# A nanobody against the bacterial UPF0102 protein HND56_10485

The binder covers one face of a helix on the UPF0102 protein HND56_10485, together with the loop that follows it and a separate loop lying alongside. Every structure and binding outcome here comes from computation, and none from measurement.

Target: MTARRTEKQRDKRGFWRKGYFAEEFCRFYLLLHGYRILAHRYKTRLGEIDLIARRGGQIAFIEVKARKTSQGGSEAVQEKSMRRIDNAAKIFLAAHPKHGNCDMRFDVMVVTSFLKRPDWYKNAWQSR

Starting nanobody: EVQLVESGGGLVQAGGSLRLSCVASGITISSDVMAWYRQPPGNERDWVATIIPAGTVYADSVKGRFTVSRDNAKNTLYLQMNSLEPEDTATYYCWDRDNKIWGQGTLVTVSS

Residues are numbered sequentially along each chain, without an antibody numbering scheme. Each design is made from the best design so far and compared with it, and all mutations are in the binder.

## CDR2 and its neighbours

Q: The binder's Gly55, in CDR2, just brushes the target's Arg45 and Leu46. Is G55D predicted to be deleterious to binding?

A: Yes, severely. No reliable bound arrangement emerges. Aspartate might seem a good partner for arginine, but this spot may need glycine's small size or backbone freedom.

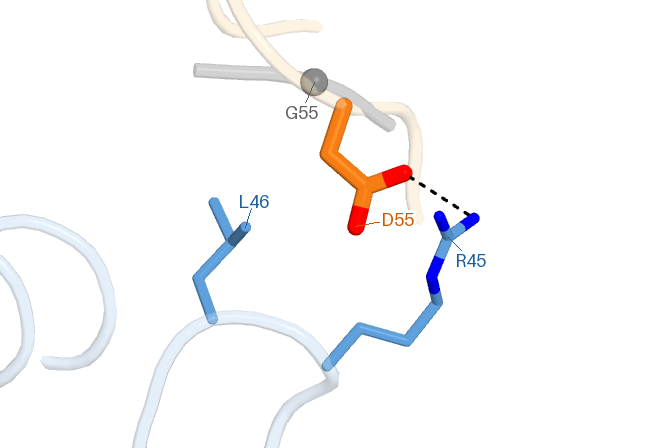
G55D beside Arg45 and Leu46, with the old side chain gray, the new one orange and target residues blue. The close-ups each come from a single predicted structure, whose polar contacts are dashed; the text counts only contacts that most of the models share.

Q: In CDR2, Thr50 rests on the target's Ile91 and Ala94, and Ile52 on its Leu46, Asn87 and Ile91. Is T50D with I52L a predicted gain, loss or neutral change?

A: A large loss, with no dependable pose. Burying a charge against nonpolar residues is probably costly, although leucine's different shape could also be responsible.

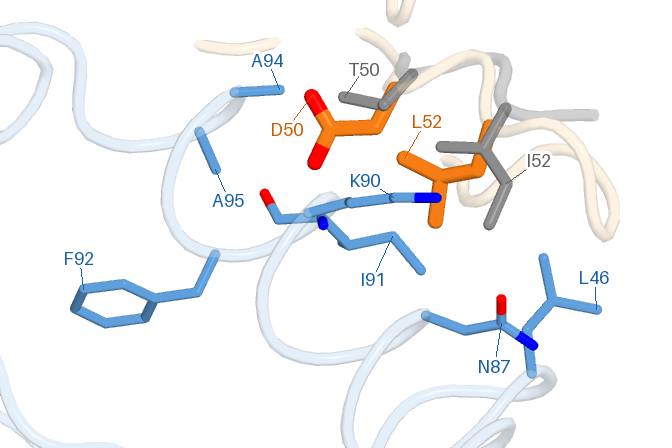
T50D and I52L laid onto the earlier pose, near target Leu46, Ile91 and Ala94.

Q: Ala35 in CDR1 grazes the target's Ala94, while Lys100 in CDR3 hydrogen-bonds to the target's Asn101 and Gly100 backbone. Should A35F with K100Q go into affinity maturation?

A: No; the pair is predicted to undermine binding badly, and its placement is uncertain. The ring may crowd the interface, or glutamine may miss lysine's bonds. This design cannot separate the two.

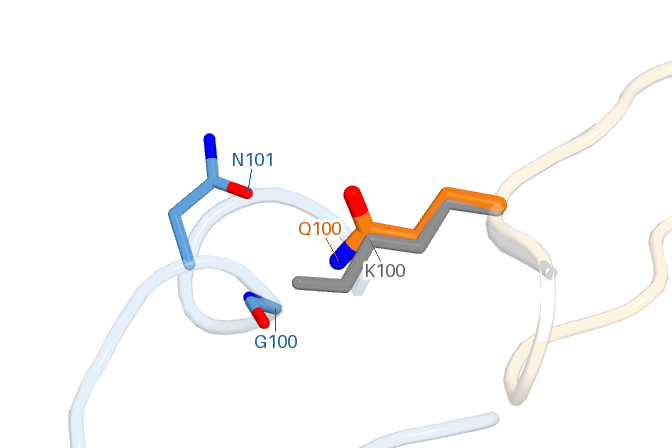
K100Q laid onto the earlier pose, beside target Gly100 and Asn101.

## The rim and the centre of the interface

Q: Asp98 in CDR3 makes no lasting contact with the target. What's the predicted verdict on D98N?

A: Unfavorable: weaker binding. Asn98 also stays clear of the target, but the neighbouring Arg97 loses its contact with the target's Ala94. The aspartate may help hold CDR3 in shape.

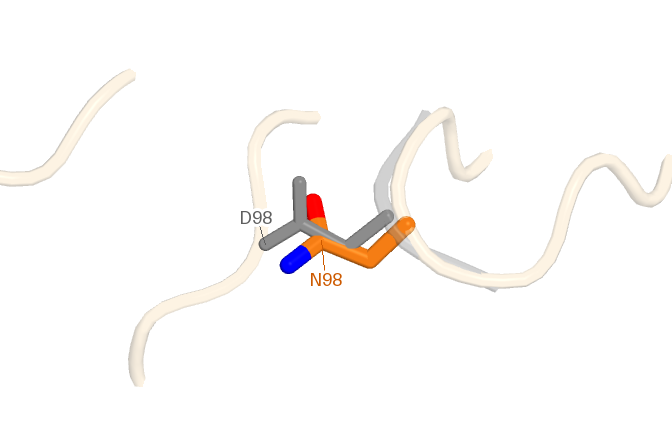
D98N, with no target residue close enough to draw.

Q: Ser31 in CDR1 has no regular partner on the target. Is S31H expected to harm binding?

A: No, it is about neutral. Histidine finds no partner either, as suits a position outside the interface. The starting design stays in place.

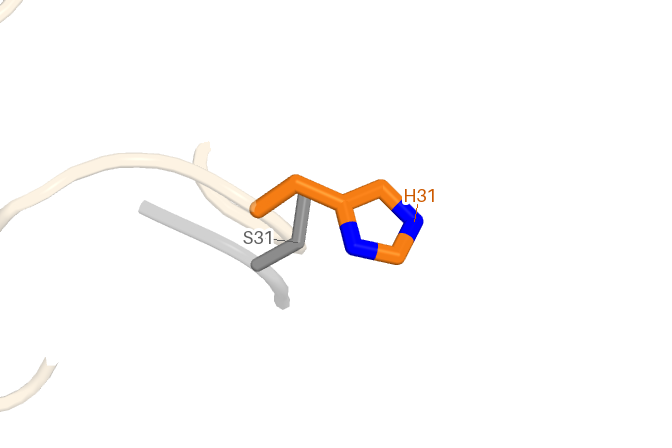
S31H, with no target residue near enough to show.

Q: The binder's Ile52 lies against the target's Leu46, Asn87 and Ile91. Does I52G count as a predicted gain, loss or neutral change?

A: A large loss, and the binder finds no convincing position. Glycine removes a nonpolar side chain that bridges the target's loop and helix, probably leaving a hole.

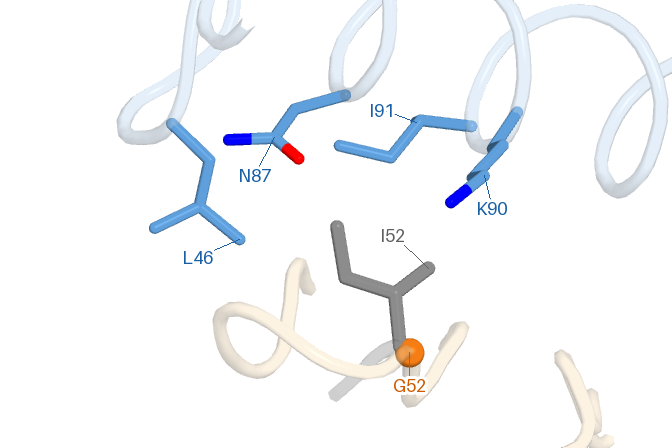
I52G laid onto the earlier pose, facing target Leu46, Asn87, Lys90 and Ile91.

## CDR3 and the other binding loops

Q: Ser31 sits clear of the target, while Arg97 in CDR3 leans on the target's Leu93 and Ala94. Should S31H with R97A be carried forward?

A: Yes; the pair is predicted to boost binding and becomes the best design so far. Ala97 keeps the Ala94 contact, and the binder's Lys100 now also packs against the target's Gly100. His31 remains unengaged and was neutral alone, so R97A is the likely cause. A long, charged side chain may suit this nonpolar patch poorly.

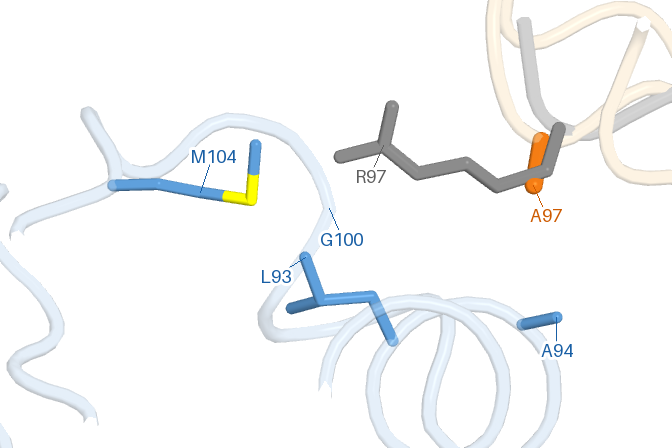
R97A near target Leu93, Ala94 and Gly100.

Q: Ala54 in CDR2 lightly touches the target's Leu46 and Asn87, and Ala97 sits on its Ala94. What's the computed verdict on A54L with A97M?

A: Unfavorable: much weaker binding, with no trustworthy pose. Both mutations add bulk, so crowding is plausible, but neither can be singled out.

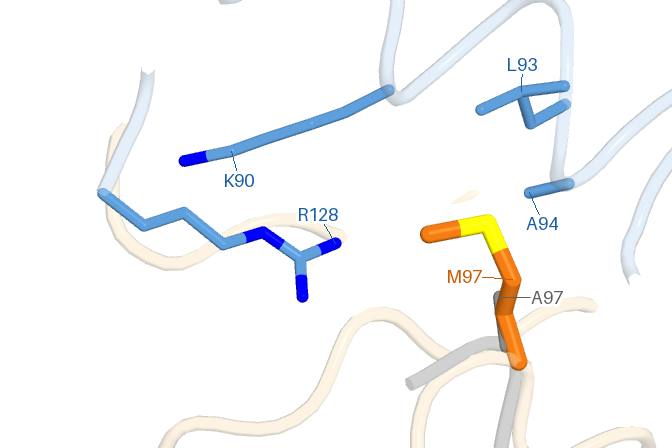
A97M near target Lys90, Leu93 and Ala94.

Q: Neither Thr28 in CDR1 nor Asp98 in CDR3 holds a steady target contact. Is T28N with D98N predicted to be deleterious?

A: Yes. Neither asparagine engages the target, so contacts do not explain the drop. D98N was already unfavorable alone and may account for it.

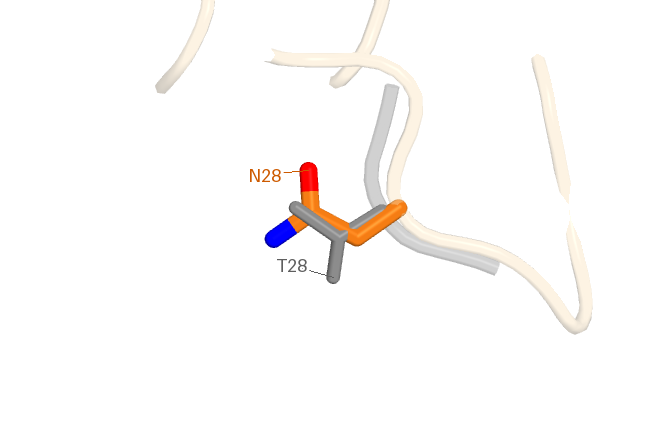
T28N, with no target residue within drawing range.

Q: The binder's Ala97 touches the target's Ala94. Is A97F modelled as a gain, a loss or neutral?

A: A loss. Phe97 meets the target's Leu93 instead, while the binder's Trp95 comes off the target's Pro97 and its Lys100 stops packing against Asn101. The ring seems too large to fit without displacing its neighbours.

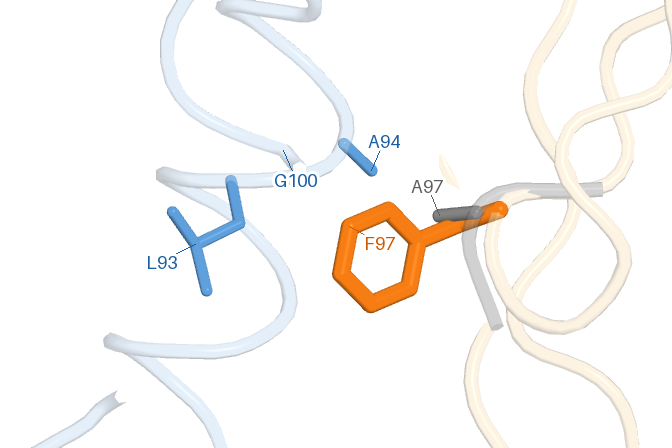
A97F beside target Leu93, Ala94 and Gly100.

Q: The binder's Lys100 lies against the target's Gly100 and Asn101 and hydrogen-bonds to the Gly100 backbone. Should K100L go into affinity maturation?

A: Yes; predicted binding improves, and the mutation is kept. Leucine gives up the hydrogen bond but covers both residues. Packing may matter more here than an exposed bond that competes with water.

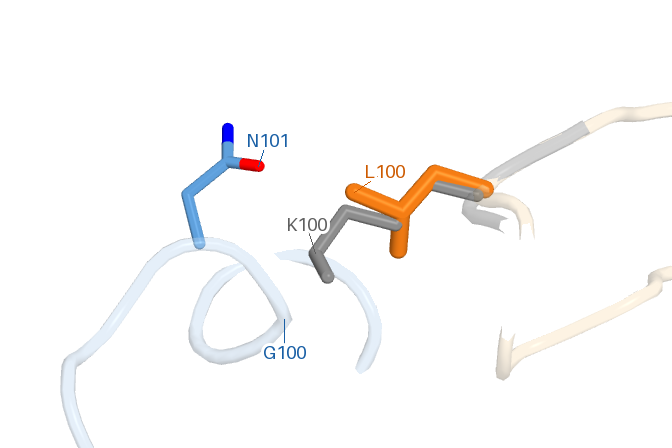
K100L against target Gly100 and Asn101.

Q: Gly55 in CDR2 only skims the target's Arg45 and Leu46. What's the predicted verdict on G55M?

A: Unfavorable: far weaker binding, without a credible pose. A flexible, uncharged side chain fares as poorly as aspartate, which points to a need for glycine's size or backbone geometry.

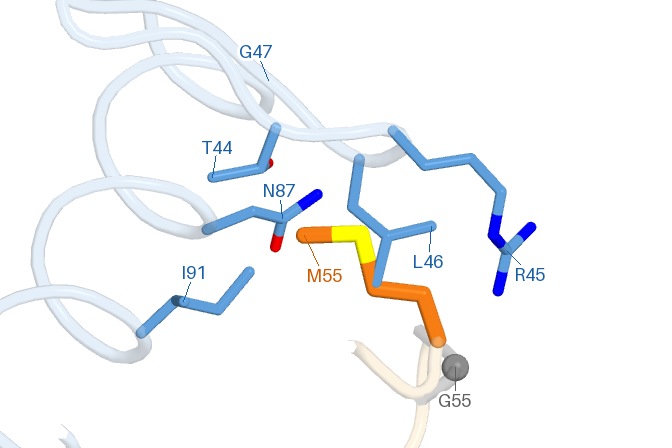
G55M laid onto the earlier pose, near target Arg45, Leu46 and Ile91.

## The helix face and the loop beyond it

Q: Val33 in CDR1 packs against the target's Lys90. Is V33T expected to be deleterious?

A: No; it is advantageous and joins the best design so far. Thr33 keeps that contact, and the binder's Ile52 now reaches Lys90 too, although its Tyr37 stops packing against the target's Ala95. Threonine retains valine's shape and may offer a more polar surface beside the lysine.

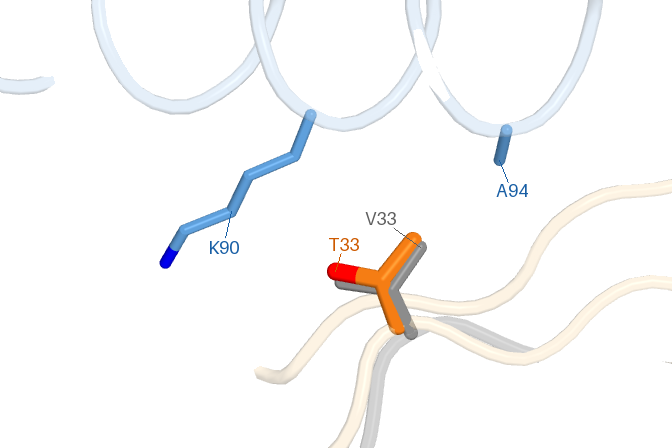
V33T near target Lys90 and Ala94.

Q: The binder's Leu100 covers the target's Gly100 and Asn101. Is L100V a predicted gain, loss or neutral change?

A: A large loss. Valine hardly reaches either residue. It is nonpolar like leucine, but apparently too short to span the gap.

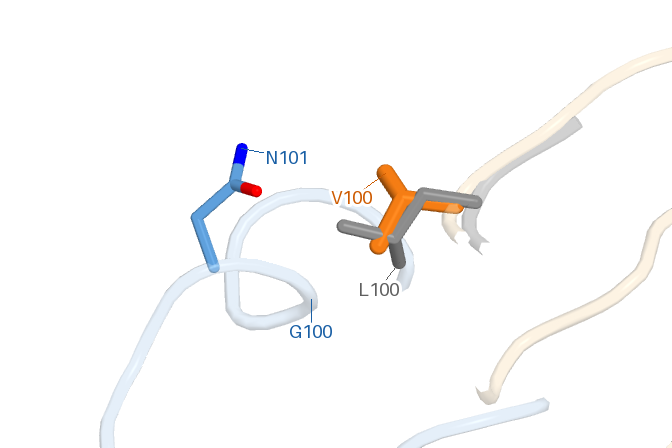
L100V opposite target Gly100 and Asn101.

Q: The binder's Thr33 rests on the target's Lys90. Should T33I be carried forward?

A: No; it is predicted to weaken binding greatly. The binder adopts a different pose, with Ile33 on the target's Arg45, Leu46 and Ile91. The original site probably cannot take a side chain larger than valine or threonine.

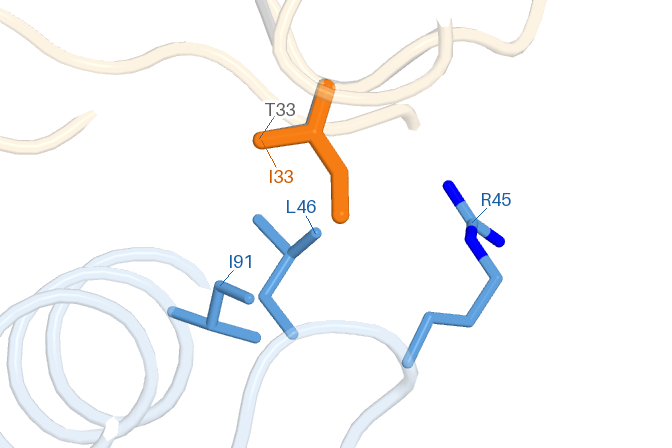
T33I with target Arg45, Leu46 and Ile91, the old binder laid onto the new pose.

Q: The binder's Ala35 makes glancing contact with the target's Ala94. What's the computed verdict on A35F alone?

A: Unfavorable: much weaker binding, and no well-defined complex. There is probably no room for a ring against the helix. This mutation could be enough to explain the earlier result with K100Q.

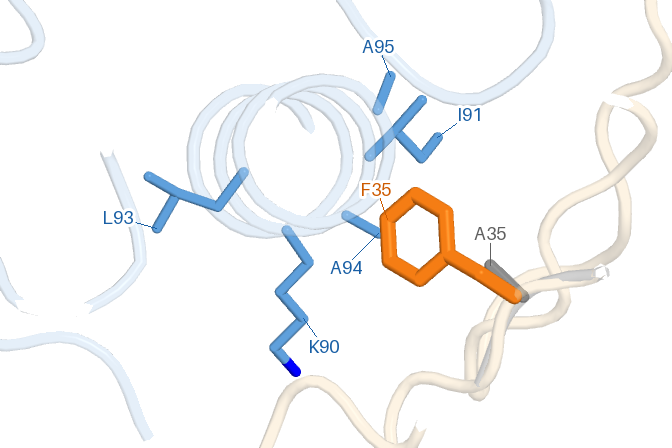
A35F laid onto the earlier pose, near target Ile91, Ala94 and Ala95.

Q: The binder's Ile52 now touches the target's Leu46, Asn87, Lys90 and Ile91. Is I52R predicted to hurt binding?

A: Yes, severely, and the pose becomes unreliable. Arginine would bring a long, positive side chain into a largely nonpolar site next to a lysine. Together with I52G, this suggests a need for compact hydrophobic filling.

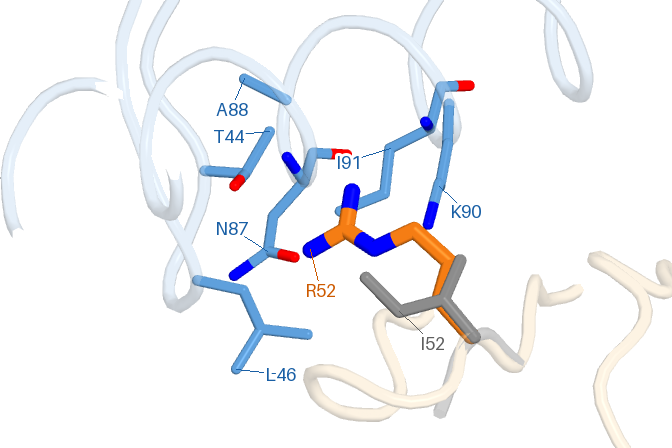
I52R laid onto the earlier pose, among target Leu46, Asn87, Lys90 and Ile91.

Q: The binder's Leu100 lies across the target's Gly100 and Asn101. Is L100S modelled as a gain, a loss or neutral?

A: A loss. Serine makes only faint contact with them, again suggesting that reach matters. The contacts do not explain why it costs less than valine.

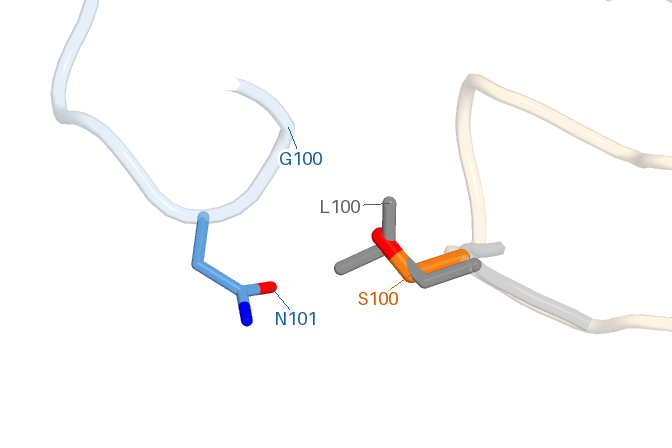
L100S facing target Gly100 and Asn101.

Q: The binder's Ala97 sits against the target's Ala94. Should A97V go into affinity maturation?

A: Yes; it is predicted to strengthen binding and is kept. Valine touches both Leu93 and Ala94, apparently filling the patch without phenylalanine's crowding. The gain comes even though the binder's Trp47 and Thr50 lose contact with the target's Ala95 and Ile91, respectively.

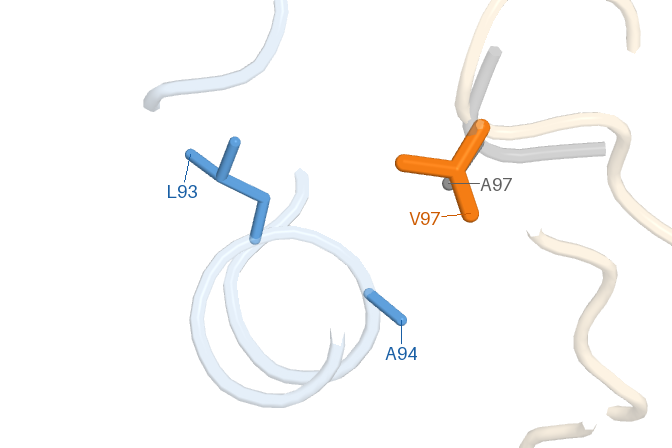
A97V against target Leu93 and Ala94.

## What the target wants

The best design overall carries S31H, V33T, R97V and K100L. Its modelled interface is confident, and its predicted binding is far better than that of the start.

Final nanobody: EVQLVESGGGLVQAGGSLRLSCVASGITISHDTMAWYRQPPGNERDWVATIIPAGTVYADSVKGRFTVSRDNAKNTLYLQMNSLEPEDTATYYCWDVDNLIWGQGTLVTVSS

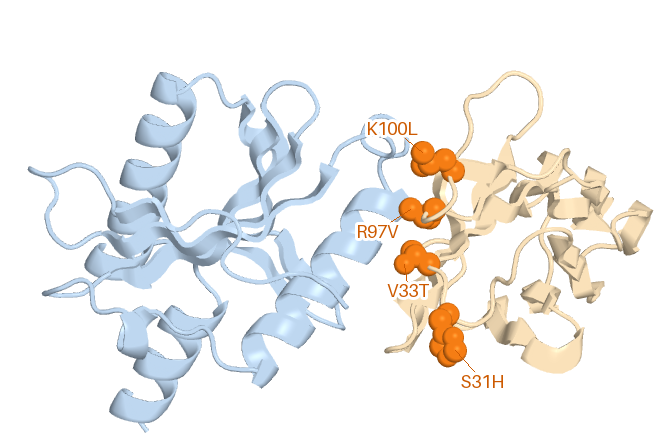
The final complex, with the target pale blue, the binder pale orange and side chains that differ from the start as orange spheres.

The predictions favor close, mostly nonpolar packing along the target's helix and adjoining loops. The binder's Ile52 and Val57 cover the target's Leu46 and Ile91, while its Thr50 and Trp95 meet Ala94, and its Tyr37, Trp95 and Trp102 surround Pro97. Hydrogen bonds link the binder's Tyr37 to the target's Ala94 backbone, and its Thr56 backbone to Arg45. Most of these binder residues were never varied, so their role is inferred from the model.

Among the positions varied, the predictions favor isoleucine at 52, a small polar threonine at 33 beside the target's Lys90, a compact nonpolar valine at 97 on Leu93 and Ala94, and a leucine at 100 long enough to reach Gly100 and Asn101. They also favor keeping the binder's Ala35, Gly55 and Asp98, while position 31 accepts either serine or histidine. They disfavor extra bulk at 33, 35 and 55, a ring or an arginine at 97, glycine or arginine at 52, and short side chains at 100.